Side-chain changes in a minibinder against the NrdR ATP-cone domain

The surface covered by the binder was a largely helical patch on the ATP-cone domain of the Staphylococcus aureus transcriptional repressor NrdR. Methionine, valine and tyrosine side chains lay at its centre, with polar residues around them and a charged loop at one edge. All structures and outcomes described here were predicted by computation, and none was measured in an experiment.

Target sequence: LIVVKKDGTREQFSREKILNGLVRSCEKRPVRYQQLEDITNKVEWQLRDEGHTEVSSRDIGEHVMNLLMHVDQVSYVRFASVYKEFKDVDQ

Starting minibinder, 83 residues: GEEEEEEEELEELEDRELLSHLNNLARQFGAKSEAAPREIYDAFAEVRARLKREHPDLSELEILARTKEIVAEIMERRAAARQ

Predicted starting complex, target first:
Amino acid sequence: LIVVKKDGTREQFSREKILNGLVRSCEKRPVRYQQLEDITNKVEWQLRDEGHTEVSSRDIGEHVMNLLMHVDQVSYVRFASVYKEFKDVDQ
Amino acid sequence: GEEEEEEEELEELEDRELLSHLNNLARQFGAKSEAAPREIYDAFAEVRARLKREHPDLSELEILARTKEIVAEIMERRAAARQ
Repeated sequence: LIVVKKDGTREQFSREKILNGLVRSCEKRPVRYQQLEDITNKVEWQLRDEGHTEVSSRDIGEHVMNLLMHVDQVSYVRFASVYKEFKDVDQ
Repeated sequence: GEEEEEEEELEELEDRELLSHLNNLARQFGAKSEAAPREIYDAFAEVRARLKREHPDLSELEILARTKEIVAEIMERRAAARQ
């Protein structure tokens, strides 16, 4: 599964990059690490189930946001602020 | 240190205010649409980011209060446009 970033660069899908982004967005929030791992696993499963060989970093972010909004609203807003306008989620 | 602990307490207050504003907006506008909570959250995030860029010297609490006001106006306009 290949990720196409906003600048056009390509890289392998990385669970660790998604998980690290979630950890940063949920810093000091009452969200357990296991919940972030569960989100990461569900996102990977959803993307692979769709059958695409490539996904955009935007698509990954949308899947993350859909799951995160039901976990912690503050973390969702912080994630969305970064993700929609400035950078791909994997920073 | 002591400065880090004070910053952590301020961040907790800021998070609490952010959540309060989202809940208030959801109560005011959210019963009208199944997608309204996400619509509200996305607008909140975008307006907050814009205000932080435009007013870098305002506190986060003031930014959040202004964001709530602007998002409420946006939601009222969207509701009116549906008529």

In helix 1 of the starting binder, L18, L19 and L22 covered target Q73, V74 and V77, while E11 and D15 formed salt bridges with target loop residues K28 and R29, respectively. Binder helix 2 contributed R38, Y41, D42 and A45. This design was the first running best. Below, target residues are marked "target" or "NrdR"; all others belong to the binder.

Mutant 1. Changing R to K at position 38, in helix 2, reduced predicted binding. Arginine had formed a salt bridge with target E62, hydrogen-bonded to target N66 and Y76, and rested on target M69. Lysine kept only the methionine contact, suggesting that positive charge alone could not replace the reach and hydrogen bonding of the guanidinium group.

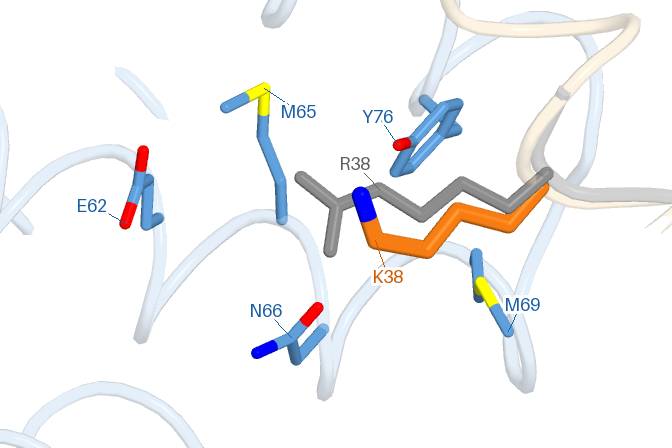
R to K at position 38 near target E62, N66, M69 and Y76, with the old side chain gray, the new one orange and target residues blue. Here and below, any dashes link polar atoms that lie close in one sampled model; the text follows the consensus of the predictions, so the two can differ.

Mutant 2. With R to F at position 38, the design ranked lower than the running best. The ring lay against target M69 and Y76, but the arginine's polar contacts disappeared and the binder shifted on the target. Aromatic packing was apparently not enough compensation.

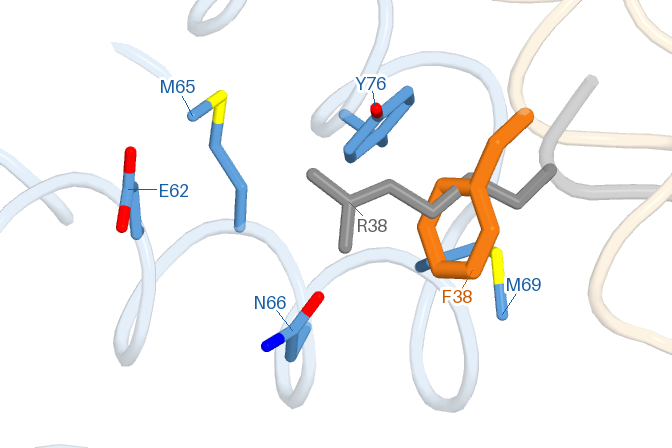
R to F at position 38, with target E62, N66, M69 and Y76.

Mutant 3. Together, D to N at position 15 and P to Q at position 37 improved predicted binding. N15 gave up the salt bridge to target R29 but stayed against target R29 and V74, and hydrogen-bonded to target R78 and the backbone of target E27. An amide can donate a hydrogen bond to a backbone carbonyl, which a carboxylate cannot. Position 37, in helix 2, only grazed target M69 before and after. The two effects were not separated, and both changes entered the running best.

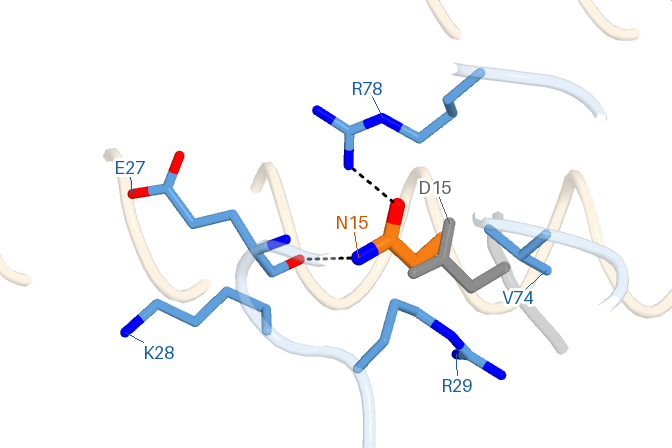
D to N at position 15, with target E27, R29, V74 and R78.

Mutant 4. Combining N to D at position 15 with E to Q at position 46 lowered the ranking. D15 formed salt bridges with target R29 and R78 but lost the bond to the loop backbone. In helix 2, Q46 reached target K84, F86 and V89, where glutamate had made no lasting contact. The new interactions seemed not to offset the loss, although neither change was isolated.

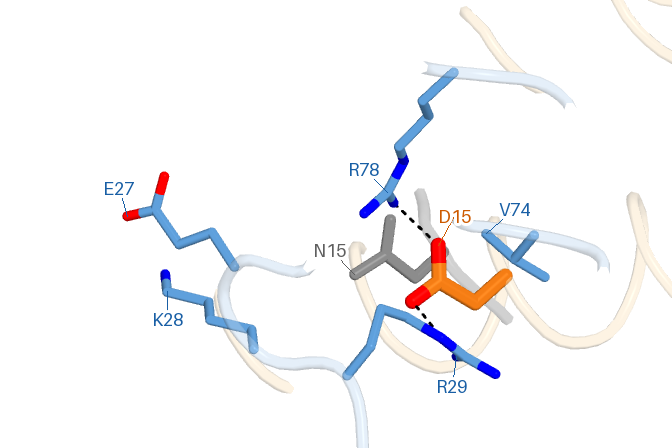
N to D at position 15, beside target E27, R29, V74 and R78.

Mutant 5. The single change of E to L at position 11 improved predicted binding and gave a new running best. Glutamate had paired with target R78 but also sat near the negative charge of target E27. Leucine preserved the packing against target E27 and K28 without any charge, so relief of repulsion probably outweighed the lost salt bridge.

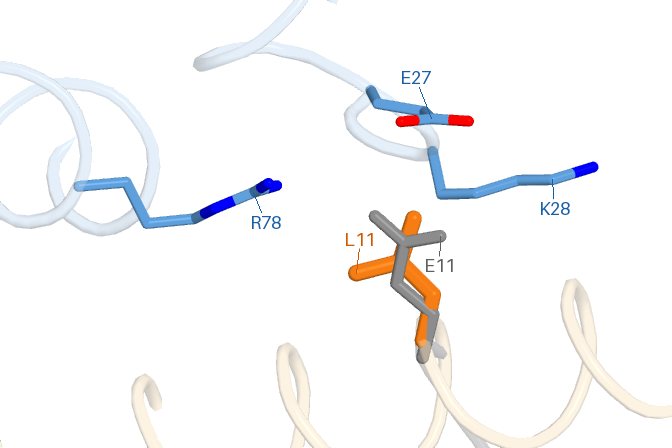
E to L at position 11, with target E27, K28 and R78.

Mutant 6. After L to E at position 19, predicted binding was essentially unchanged. Leucine had touched target Q73 and V74; glutamate kept the valine contact and formed a salt bridge with target R29. The exchange of packing for charge pairing appeared roughly even, and L19 was retained.

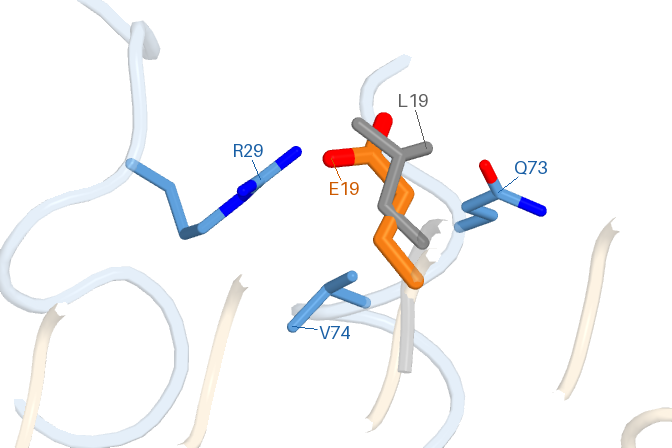
L to E at position 19, with target R29, Q73 and V74.

Mutant 7. A design carrying L to Q at position 11, N to D at position 15 and R to M at position 38 ranked far lower. Q11 hydrogen-bonded to the backbone of target E27, while D15 lost that bond and paired with target R29 and R78. M38 lay on target M69 and Y76 without the hydrogen bond to target N66. Earlier mutants cast suspicion on positions 15 and 38, but their shares could not be assigned.

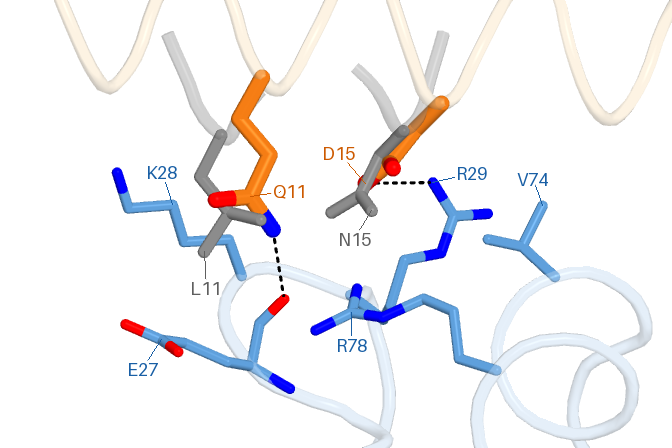
N to D at position 15 and L to Q at position 11, with target E27, K28, R29 and R78.

Mutant 8. Pairing L to E at position 19 with E to S at position 46 left the ranking about the same. E19 again bridged to target R29. S46 stayed against target K84 and removed a negative charge from near target D88, with no evident net benefit. Neither change was kept.

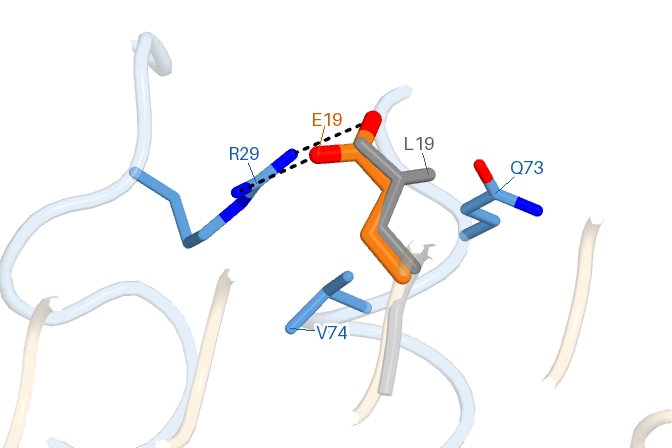
L to E at position 19, beside target R29, Q73 and V74.

Mutant 9. Changing E to A at position 12 and N to D at position 15 greatly reduced predicted binding. Alanine lost the contact with target K28, and D15 again exchanged the backbone bond for salt bridges. Nearby, E9 replaced E8 as the partner of target K28, and L11 left target E27, suggesting that helix 1 fitted the loop less well.

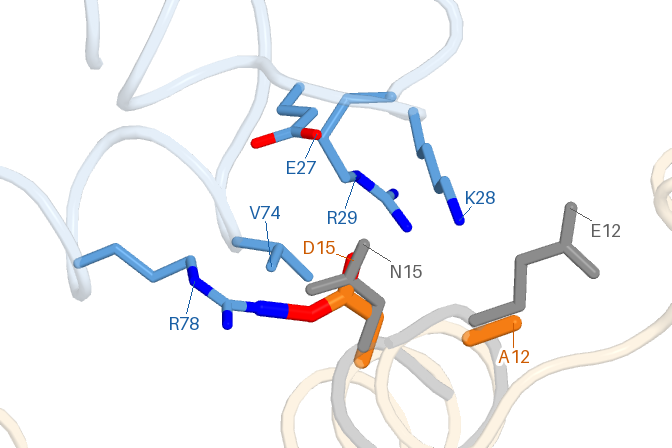
N to D at position 15 and E to A at position 12, with target E27, K28, R29 and R78.

Mutant 10. The change of D to W at position 42 ranked lower. Aspartate had hydrogen-bonded to target Y76, whereas tryptophan leaned on target M65 and K84. One helical turn away, R38 lost its contacts with target N66 and M69, so the bulky ring may have disturbed its neighbour as well.

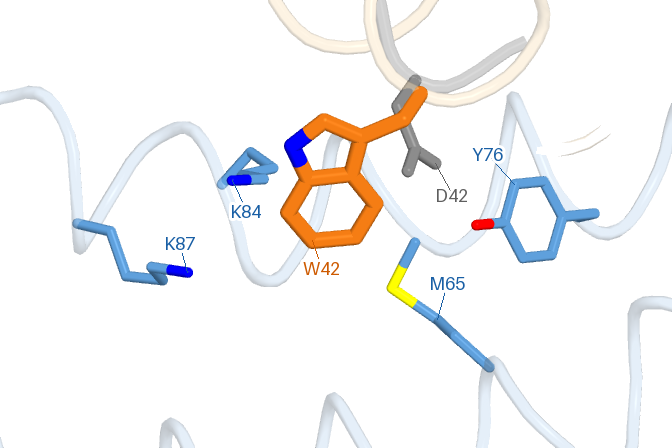
D to W at position 42, with target M65, Y76 and K84.

Mutant 11. With Y to F at position 41, predicted binding was about unchanged. The ring still sat among target M69, Q73, Y76 and V77, although the hydrogen bond to target Q73 was gone. The ring therefore seemed to matter more than the hydroxyl. The running best stayed as it was.

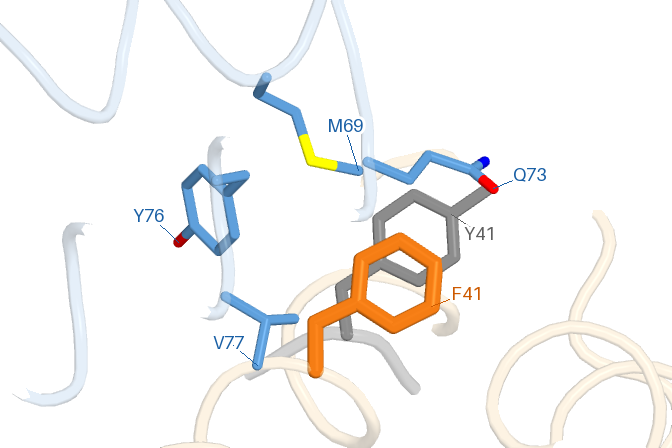
Y to F at position 41, with target M69, Q73, Y76 and V77.

Mutant 12. N to D at position 15, combined with L to E at position 19, ranked far lower. D15 paired with target R29 and R78 and lost the backbone bond, E19 touched only target V74, and L11 and E12 came away from the loop. Because E19 alone had been neutral in the same background, the comparison implicated aspartate 15, at least alongside E19.

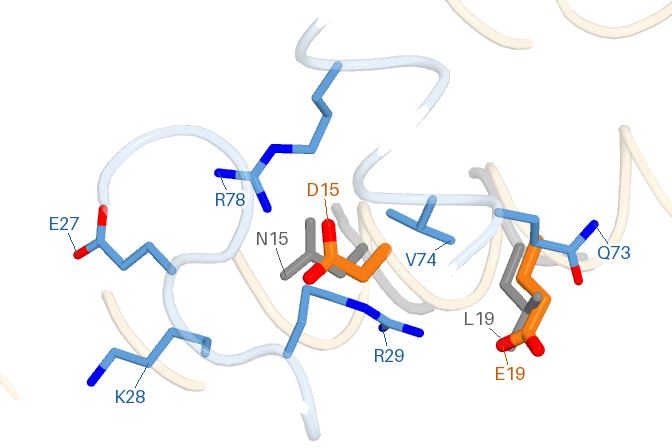
N to D at position 15 and L to E at position 19, with target E27, R29, V74 and R78.

Mutant 13. Changing R to H at position 38 reduced predicted binding. Histidine contacted target M69 and Y76 but made no hydrogen bond to target N66. As with lysine and phenylalanine, packing survived while the polar link did not, consistent with a preference for arginine's long, hydrogen-donating side chain.

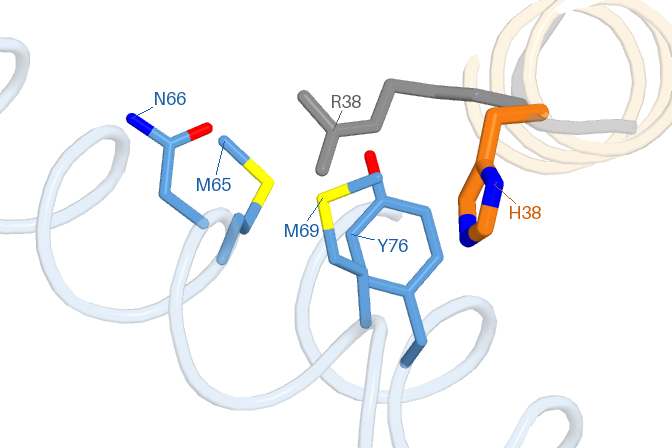
R to H at position 38, with target N66, M69 and Y76.

Mutant 14. L to F at position 19, A to W at position 45 and E to Y at position 46 together reduced predicted binding sharply. The binder could not be placed reliably, so no new contacts could be interpreted. A45 had fitted against target V77, A80 and S81, and crowding by tryptophan was a plausible but unproven cause.

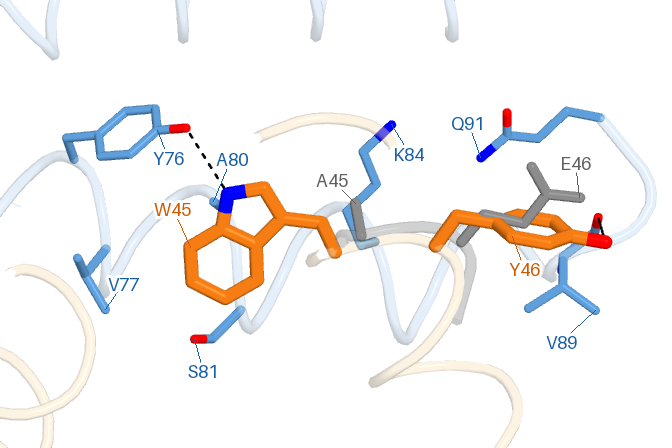
A to W at position 45 and E to Y at position 46, with the old binder overlaid on the new pose near target V77, A80, S81 and K84.

Mutant 15. The combination of L to S at position 19, Y to L at position 41 and F to L at position 44 ranked far lower. Its position on the target was also uncertain. L19 had covered target Q73 and V74, Y41 had occupied the centre of the patch, and F44 had brushed target V77. Shrinking them all may have removed too much nonpolar surface.

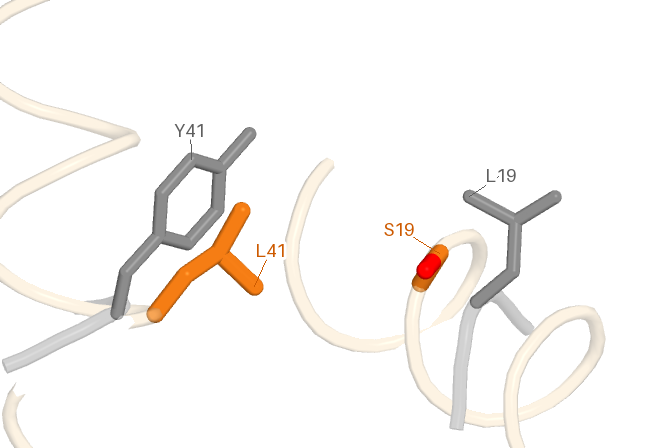
Y to L at position 41 and L to S at position 19, with the old binder overlaid on the new pose and no target residue near enough to draw.

Mutant 16. E to S at position 34, in helix 2, left predicted binding about unchanged and was not carried forward. Glutamate had rested on target M69 and hydrogen-bonded to target H70, while serine scarcely reached either. These contacts apparently contributed little.

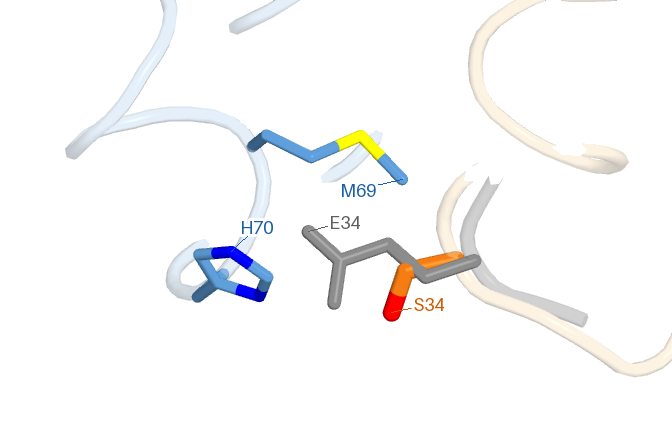
E to S at position 34, with target M69 and H70.

Mutant 17. With E to A at position 14, Y to F at position 41 and R to L at position 48, the design ranked slightly higher and became the running best. A14 just reached target R78, where glutamate had made no lasting contact. F41 kept the ring's packing, and L48 replaced a hydrogen bond to target S81 with packing on that residue. F41 alone had been neutral, so the small gain may have come from the other changes or from the combination.

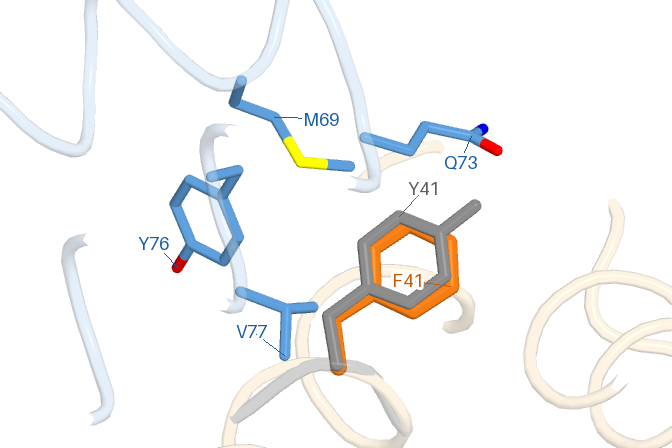
Y to F at position 41, among target M69, Q73, Y76 and V77.

Mutant 18. Changing L to Q at position 11 left the ranking about level, and leucine stayed. Glutamine kept the contact with target K28 but not with target E27. This tolerance suggested that the earlier gain here owed more to removing a negative charge than to adding a hydrophobic group.

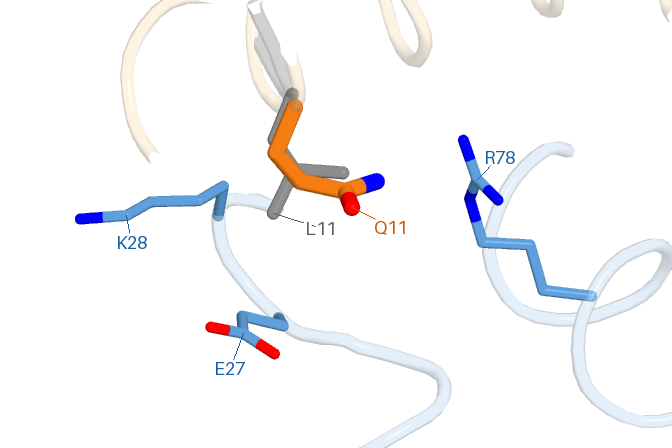
L to Q at position 11, with target E27, K28 and R78.

Mutant 19. When L to Q at position 11 was joined by N to D at position 15 and A to S at position 49, predicted binding was greatly reduced. Q11 took up the bond to the backbone of target E27 as D15 paired with target R29 and R78. In helix 2, S49 stayed against target S81 and added a hydrogen bond to its backbone. Since Q11 alone had been neutral, D15 was the likeliest cause, although S49 was never examined separately.

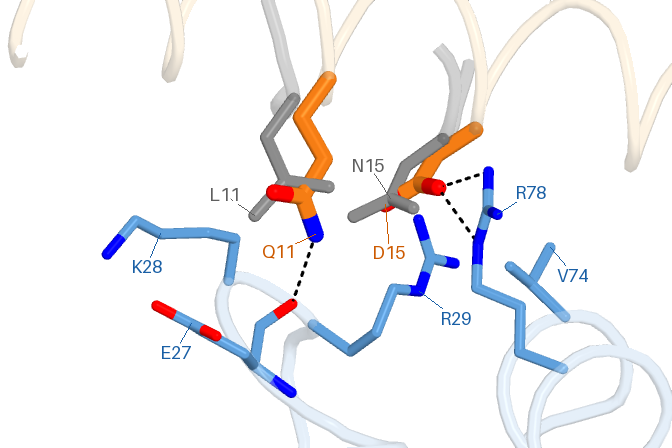
N to D at position 15 and L to Q at position 11, beside target E27, K28, R29 and R78.

The best design overall was mutant 17, which ranked far higher than the start and had a confidently predicted interface. It carried E to L at position 11, E to A at position 14, D to N at position 15, P to Q at position 37, Y to F at position 41 and R to L at position 48.

Final sequence: GEEEEEEEELLELANRELLSHLNNLARQFGAKSEAAQREIFDAFAEVLARLKREHPDLSELEILARTKEIVAEIMERRAAARQ

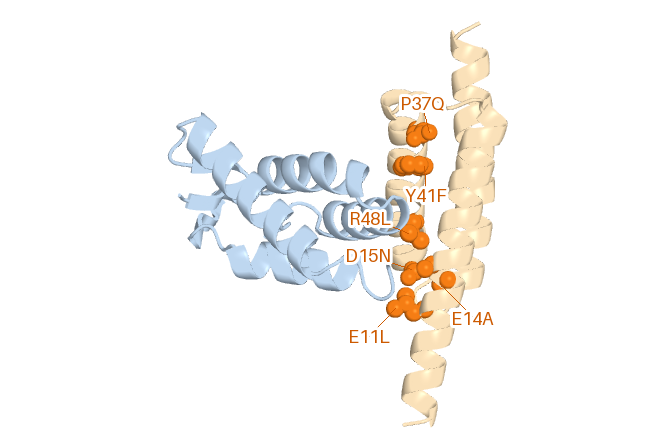
The whole final complex, with the target pale blue, the binder pale orange and side chains that differ from the start as orange spheres.

At the centre of the NrdR patch, the predictions favored nonpolar cover: L18 and L22 over target Q73, V74 and V77, an aromatic ring at position 41 with or without its hydroxyl, and a small residue at position 45. The two leucines were never varied, and A45 was changed only in combination. Beside this core, the predictions favored arginine at position 38, reaching target E62, N66 and Y76, over lysine, phenylalanine or histidine. At position 42, aspartate bonded to target Y76 was preferred to tryptophan.

At the target loop, the predictions favored uncharged side chains: leucine or glutamine at position 11, near target E27, and asparagine at position 15, bonded to the loop backbone. Every mutant that restored aspartate 15 ranked lower despite its salt bridges, making it the most consistent feature to avoid. Enlarging or shrinking several interface residues at once was also disfavored, whereas glutamate at position 19 and serine at position 34 were each tolerated.